Interviewer: The target is an acyltransferase from an unclassified Psychrobacter.

Target sequence: MARDKSVSIGKACMISRGIEIRATDVHKVYDIASDVRINKAHSDVILGDHIWIAANVTISKNVSIASGCIIAAGSFVNKPVTTPNCMIAGTPAKIIRQNVRWER

Starting nanobody, numbered sequentially: QVQLQESGGGLVQAGGSLRLSCAASGTIGRILMMGWYRQAPGKEREFVATIVGKSDTFYADSVKGRFTISRDNAKNTVYLQMNSLKPEDTAVYYCAVEALDPDDDDDLGGYWGQGTQVTVSS

Predicted starting complex, target first:
């Protein structure tokens, strides 16, 4: 299923080292009673424009991140960030401040 | 490569203050972000504070109003003034820097210090 899900990254992004973007989970996990896979990815990973991804950030499957955000080093992003121009940080990542801009 | 050296940690009683320093040295291009993170035993590393560019500061909710991040651009040094310290602030504090490669302005590197212990007793 990894072939059916992709990672897209918009224009003018700045990406540091040690980044992991997981379009799917590597190992399949099933509910024992139903035999249905419970960790299948259901959407692409979509990163907008002008996003700064600092060092050692992990972005999980099904995540979209709106344009203009800054993702602080070491963050684990496991939920969509739909608000543009935010500073986000943490494991799991949270919005730290809205209405930010950054320049290269 | 860039080397980061934290200093200023130690043991302090609750309500006290400490000032952490982190000096960046080595072959350094333009520094785009400097910040502080911390890790308590058995927990994940968490964001504390960062300066983006020369002066845009951001803080975790848990430290707002108590901690102040600042930067001396001439010395490539970031500071964390920690006031009104609480036992839950006990952690190893790590400096982090995002800097461009001096030989390649399109190559961004992230660097981490070795950490300095802060212990706040009750």
């Amino acid at each position: 299923m990894a072939r059916d899900k992709s990672v897209s990254i918009g224009k003018a992004c700045m990406i540091s080292r040690g980044i992991e973007i997981r379009a799917t989970d590597v190992h399949k996990v099933y509910d024992i009673a139903s035999d249905v896979r419970i960790n299948k990815a259901h959407s692409d990973v979509i990163l907008g424009d002008h996003i700064w991804i600092a060092a050692n950030v992990t972005i999980s499957k099904n995540v979209s991140i709106a344009s203009g955000c800054i993702i602080a080093a070491g963050s684990f992003v496991n939920k969509p960030v739909t608000t543009p121009n935010c500073m986000i940080a943490g494991t799991p990542a949270k919005i730290i401040r809205q209405n930010v801009r950054w320049e290269r | 490569q860039v080397q980061l050296q934290e200093s200023g940690g130690g043991l302090v009683q609750a309500g006290g203050s400490l000032r952490l320093s982190c000096a960046a040295s080595g072959t350094i291009g333009r520094i785009l972000m400097m910040g502080w993170y911390r890790q308590a035993p058995g927990k994940e590393r968490e964001f504390v504070a960062t300066i983006v560019g020369k002066s845009d500061t951001f803080y975790a909710d848990s430290v707002k109003g108590r901690f102040t991040i600042s930067r001396d651009n001439a010395k490539n040094t970031v500071y964390l003034q920690m006031n009104s310290l609480k036992p839950e602030d006990t952690a190893v504090y790590y400096c982090a820097v995002e800097a461009l490669d001096p030989d390649d302005d399109d190559d961004l590197g992230g660097y981490w210090g070795q950490g300095t212990q802060v212990t706040v007793s009750s």

Designer: All structures and binding effects here are computational predictions, with no experimental measurements behind them.

Interviewer: What do T50F and F58Y, both in CDR2, do?

Designer: Binding is predicted to stay about the same. T50 only grazes target M87, whereas the larger F50 rests on target A72 and A73. Y58 keeps its packing on target M87 and R97 but trades V100 for I96. The starting design remains the current lead.

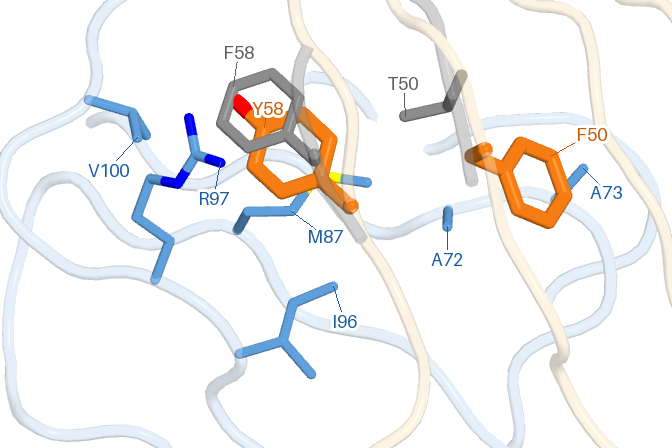
T50F and F58Y near target A72, A73, M87 and I96, with old side chains gray, new ones orange and target residues blue. Throughout, dashed lines are the polar contacts of just the one model drawn; only those that persist from model to model count as bonds in the text.

Interviewer: And the same pair with L108S in CDR3?

Designer: This mutant is predicted to bind far better and becomes the current lead, carrying all three mutations forward. L108 packs on target M14 and S16. Serine instead hydrogen-bonds to S16 and pairs its backbone with that of target R17. Since the pair alone changes little, L108S makes the difference in this background, probably because this loop of the target offers polar partners that a leucine side chain cannot use.

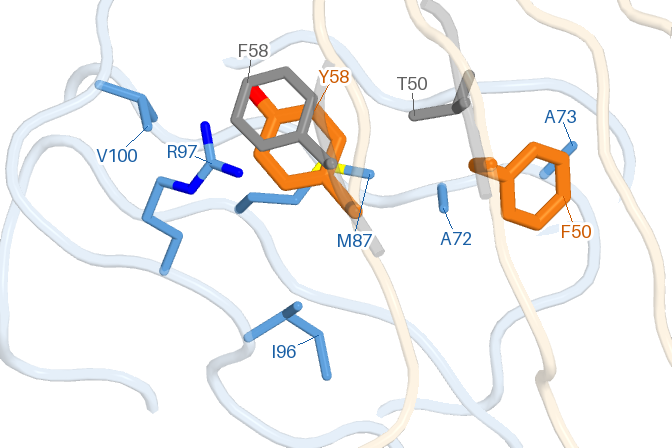
T50F and F58Y beside target A72, A73, M87, I96 and R97.

Interviewer: What about L32Y in CDR1 with E98P in CDR3?

Designer: They are expected to reduce affinity greatly, and no reliable binding pose emerges. In the lead, L32 lies against target M14 and W52, while E98 hydrogen-bonds to target S16, W52 and the A55 backbone. Proline cannot supply those side-chain bonds and tyrosine may crowd the site, so either could be responsible.

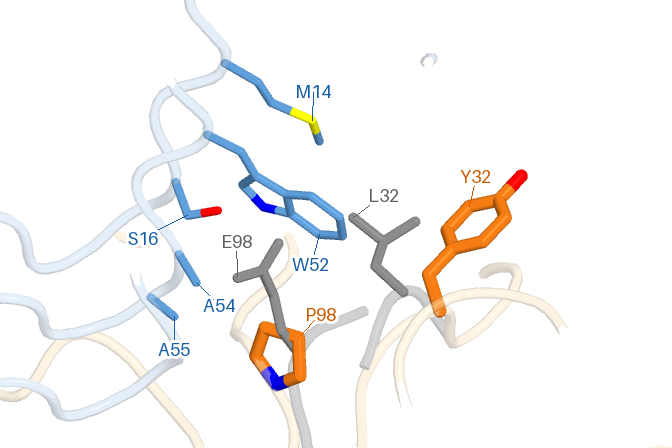
L32Y and E98P overlaid on the lead's pose, near target M14, S16, W52 and A55.

Interviewer: How do L100I and G110S in CDR3 fare?

Designer: The predicted effect is strongly negative, with no dependable placement on the target. L100 only brushes target M14, and G110 target A55 and N56, so contacts explain little. Glycine may permit a loop shape that serine disfavors.

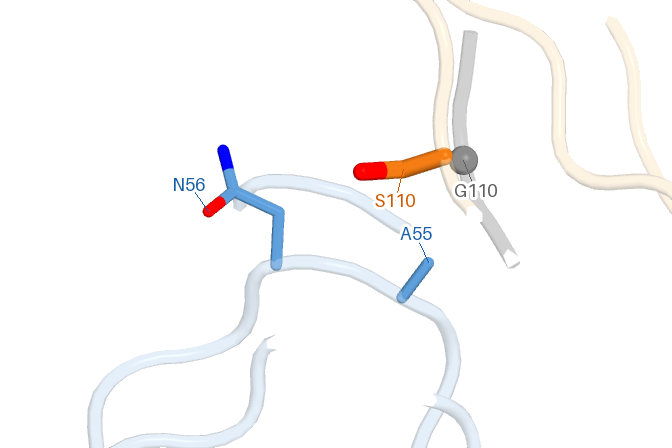
G110S beside target A55 and N56.

Interviewer: Take S108D and G109N, neighbors in CDR3.

Designer: That pair is computed to be highly unfavorable, leaving the pose unresolved. S108 bonds to target S16 and R17, and G109 lies lightly against target R17 and A55. Adding charge to an already acidic loop, or replacing its flexible glycine, could disturb that fit.

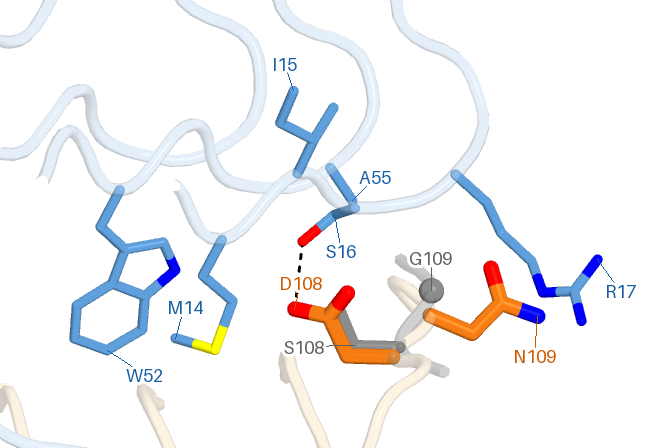
S108D and G109N near target S16, R17 and A55.

Interviewer: What happens with Y59W in CDR2, plus D106G and S108H in CDR3?

Designer: The mutant is predicted to bind worse. Position 59 has marginal contact with target I96 either way. H108 preserves the bonds to target S16 and R17 and adds packing on M14 and S16. G106, however, gives up the salt bridge to target R104, a plausible cause that this combination cannot isolate.

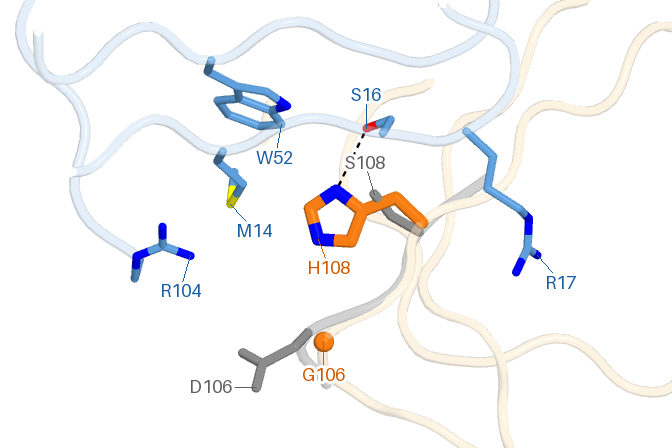
D106G and S108H with target M14, S16, R17 and R104.

Interviewer: And L32P in CDR1 with F50G in CDR2?

Designer: These are predicted to weaken binding severely, and no trustworthy pose is found. Proline constrains the backbone where L32 meets target M14 and W52, and glycine removes the ring covering target A72 and A73. Both changes probably cost hydrophobic packing.

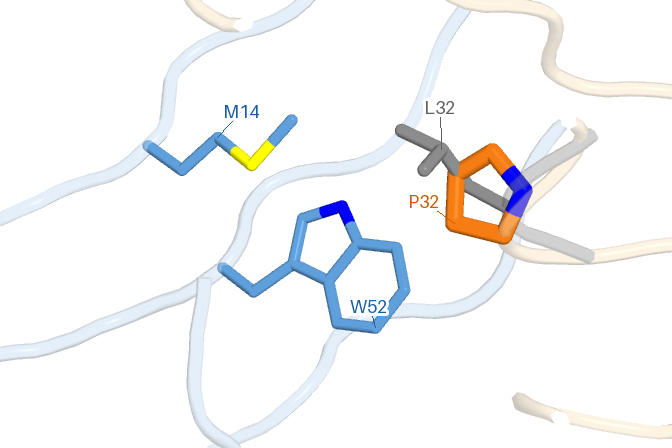
L32P beside target M14 and W52.

Interviewer: What do E98D, G109Q and Y111K do to CDR3?

Designer: They are expected to reduce affinity. The shorter D98 retains the hydrogen bonds but stops packing on target W52. Q109 leans on target R17, and K111 grazes target N56 where tyrosine has no steady contact. In the binder's framework, Y37 gains contacts, but R45 and W112 lose hydrogen bonds to target G74 and N56, which suggests a shifted fit.

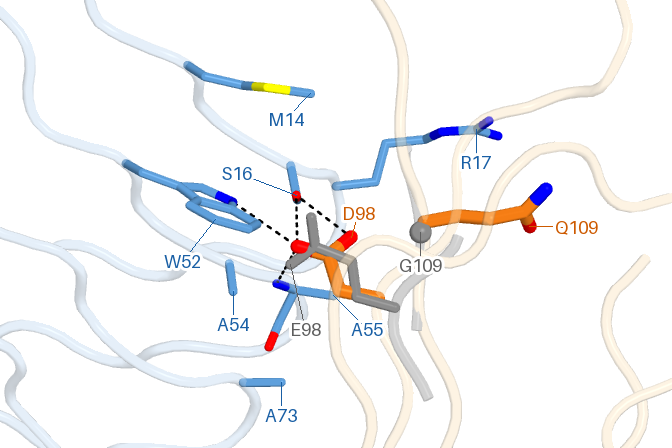
E98D and G109Q near target S16, R17, W52 and A55.

Interviewer: How about D106E with G110S, also in CDR3?

Designer: Predicted binding is far worse, without a credible pose. Glutamate keeps the charge that D106 presents to target R104, though with a longer reach. G110S, beside target A55 and N56, has now appeared in two mutants that lose the pose. That makes it a suspect, although it is never tested alone.

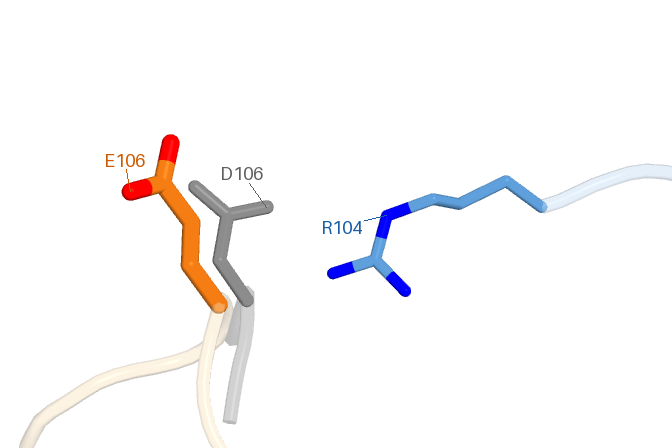
D106E overlaid on the lead's pose, beside target R104.

Interviewer: What comes of D105Q and S108Q in that loop?

Designer: The predicted effect is roughly neutral, so the current lead stays. Position 105 loses only a faint contact with target R104. Q108 maintains the bonds to target S16 and R17 while packing on M14 and S16. Apparently a larger side chain can fit at 108 if those bonds survive.

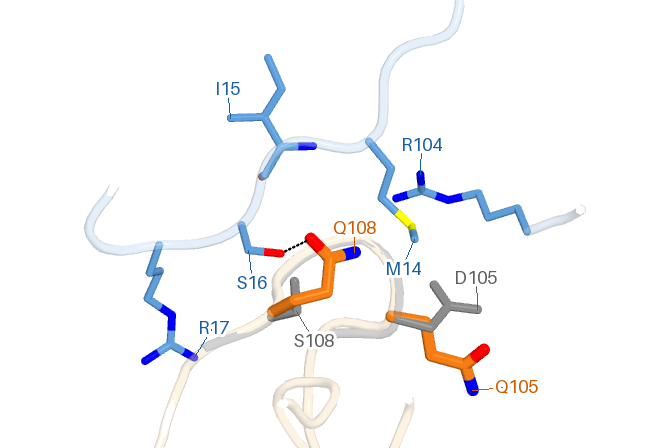
D105Q and S108Q with target M14, S16, R17 and R104.

Interviewer: And F50M in CDR2 with L100F in CDR3?

Designer: They are predicted to strengthen binding, and both carry forward in the new current lead. The flexible M50 packs on target M87 instead of A72 and A73. F100 has no steady target contact, where leucine grazed target M14. Binder S108 and G109 also gain backbone hydrogen bonds to target S16. Better hydrophobic fit or a reseated CDR3 could explain the gain, but neither mutation can be credited separately.

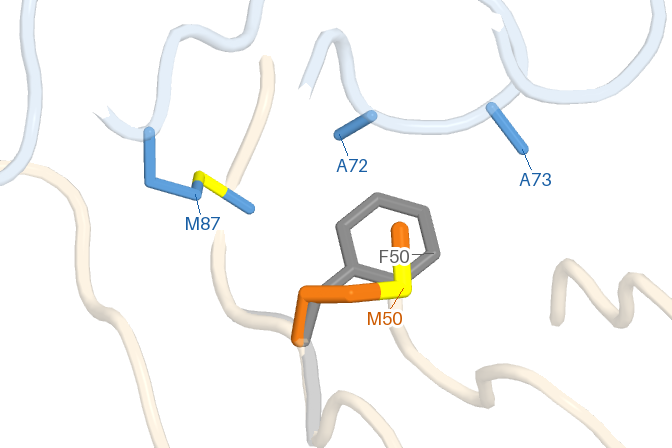
F50M among target A72, A73 and M87.

Interviewer: What about T57N in CDR2, with D106R and D107T in CDR3?

Designer: The combination is computed to be unfavorable. Position 57 remains in slight contact with target R97. R106 loses the salt bridge to target R104 and puts like charges near each other, while T107 merely packs on target R17 where aspartate forms a salt bridge. The loss of both charge pairs is the likely cost.

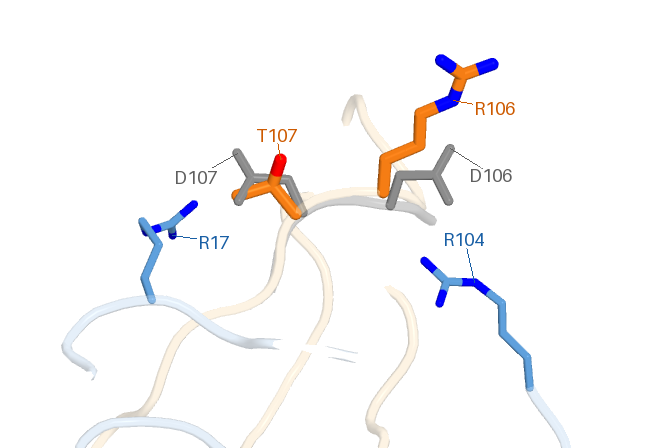
D106R and D107T with target R17 and R104.

Interviewer: Consider Y58H and Y59S in CDR2, with S108P in CDR3.

Designer: This mutant is predicted to bind much worse. H58 still packs on target M87, I96 and R97, and S59 loses just a light touch on I96. P108 packs on target M14 and S16 and keeps one backbone bond to S16. Lacking a hydroxyl and a backbone NH, it forfeits the other S16 bond and the pairing with target R17. That may outweigh a new salt bridge from binder D56 to target R97.

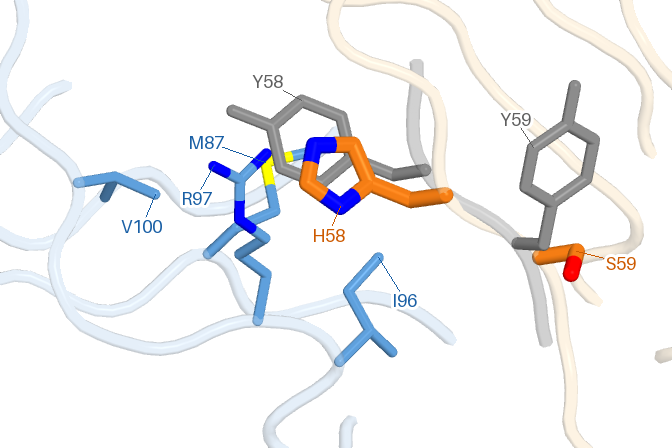
Y58H and Y59S near target M87, I96 and R97.

Interviewer: What of L32I, V52S and D101A, one in each CDR?

Designer: A large drop in affinity is expected, and the pose becomes uncertain. Binder L32 and V52 both pack on the target's W52, and D101 forms a salt bridge with target R17. The mutations reshape one hydrophobic contact, make the other polar and remove the charge, so any could contribute.

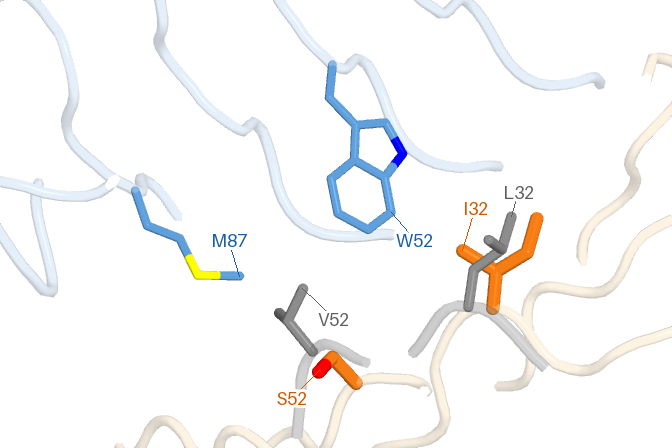
L32I and V52S near target W52 and M87.

Interviewer: And L32W in CDR1, with D105E and G110L in CDR3?

Designer: These are computed to be very unfavorable, with no convincing pose. Tryptophan may be too bulky where L32 meets target W52, and leucine could crowd target A55 and N56 or restrict the loop at 110. D105 hardly reaches target R104, so its contacts offer little explanation.

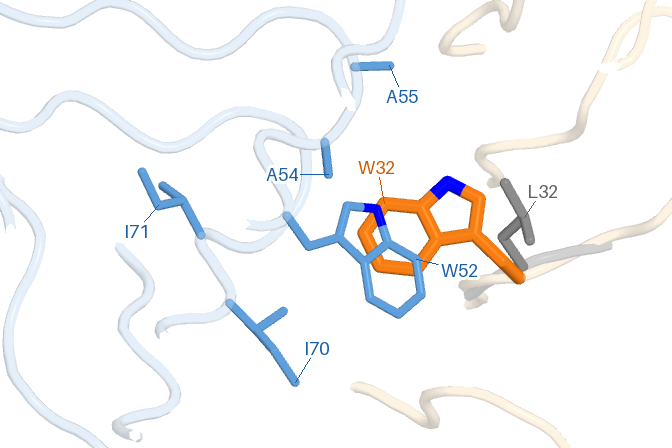
L32W overlaid on the lead's pose, near target W52, A54, A55 and I70.

Interviewer: How do Y58W and Y59R in CDR2 fare with S108T in CDR3?

Designer: They are predicted to weaken binding sharply, and the binder cannot be placed reliably. A larger ring must fit where Y58 meets target M87, I96 and R97, and R59 brings positive charge near that patch. Threonine keeps a hydroxyl but adds a branch beside target S16 and R17. The cause remains unclear.

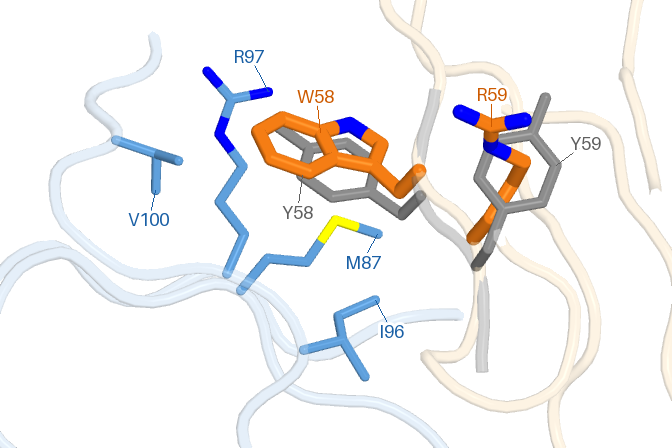
Y58W and Y59R near target M87, I96 and R97.

Interviewer: What about M50T and Y58F in CDR2, with G109L in CDR3?

Designer: The predicted effect is strongly negative. The shorter T50 scarcely reaches target M87, and F58 trades target I96 for V100. L109 packs on target R17, but both it and binder S108 lose their backbone bonds to target S16. Thinner packing and a displaced loop may both contribute.

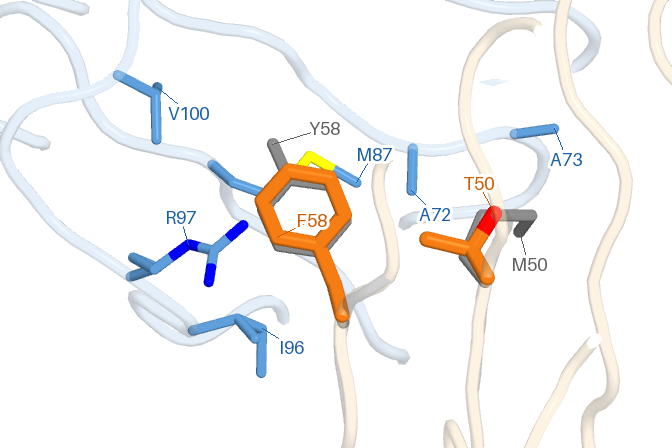
M50T and Y58F near target M87, I96, R97 and V100.

Interviewer: Which design comes out best overall?

Designer: The lead carrying T50M, F58Y, L100F and L108S relative to the start. It is predicted to bind far better than the starting design, with moderate confidence in the modelled interface.

Final sequence: QVQLQESGGGLVQAGGSLRLSCAASGTIGRILMMGWYRQAPGKEREFVAMIVGKSDTYYADSVKGRFTISRDNAKNTVYLQMNSLKPEDTAVYYCAVEAFDPDDDDDSGGYWGQGTQVTVSS

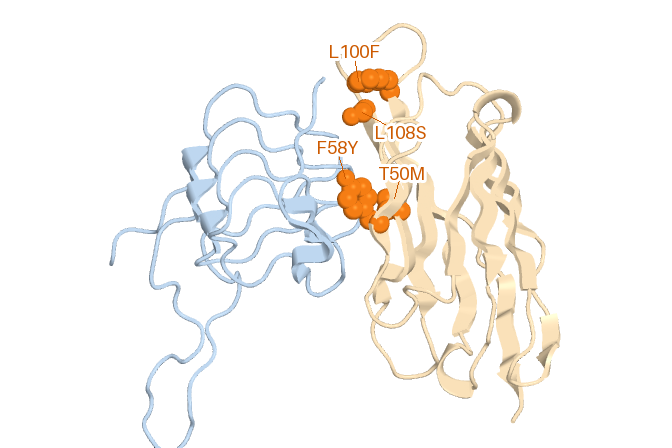
The final complex, with the target pale blue, the binder pale orange and side chains differing from the start as orange spheres.

Interviewer: What does this target want from a binder?

Designer: The predictions favor a CDR3 that hydrogen-bonds to target S16 and R17. The clearest evidence is for an uncharged polar residue at binder position 108: serine, with glutamine apparently tolerated. They also favor keeping E98 against target S16 and W52, D101 and D107 against R17, and D106 against R104.

Elsewhere, the preferred design uses hydrophobic packing: binder L32, M33 and V52 on target W52, M50 and Y58 on M87, and F47 and Y58 on I96. Framework residues Y37, R45 and W112 add hydrogen bonds to target A73, T91 and N56.

The predictions argue against proline at 98 or 108, removing the salt-bridging aspartates, and replacing L32, G109 or G110. Those warnings come from combined mutations, so each position's individual role is an inference.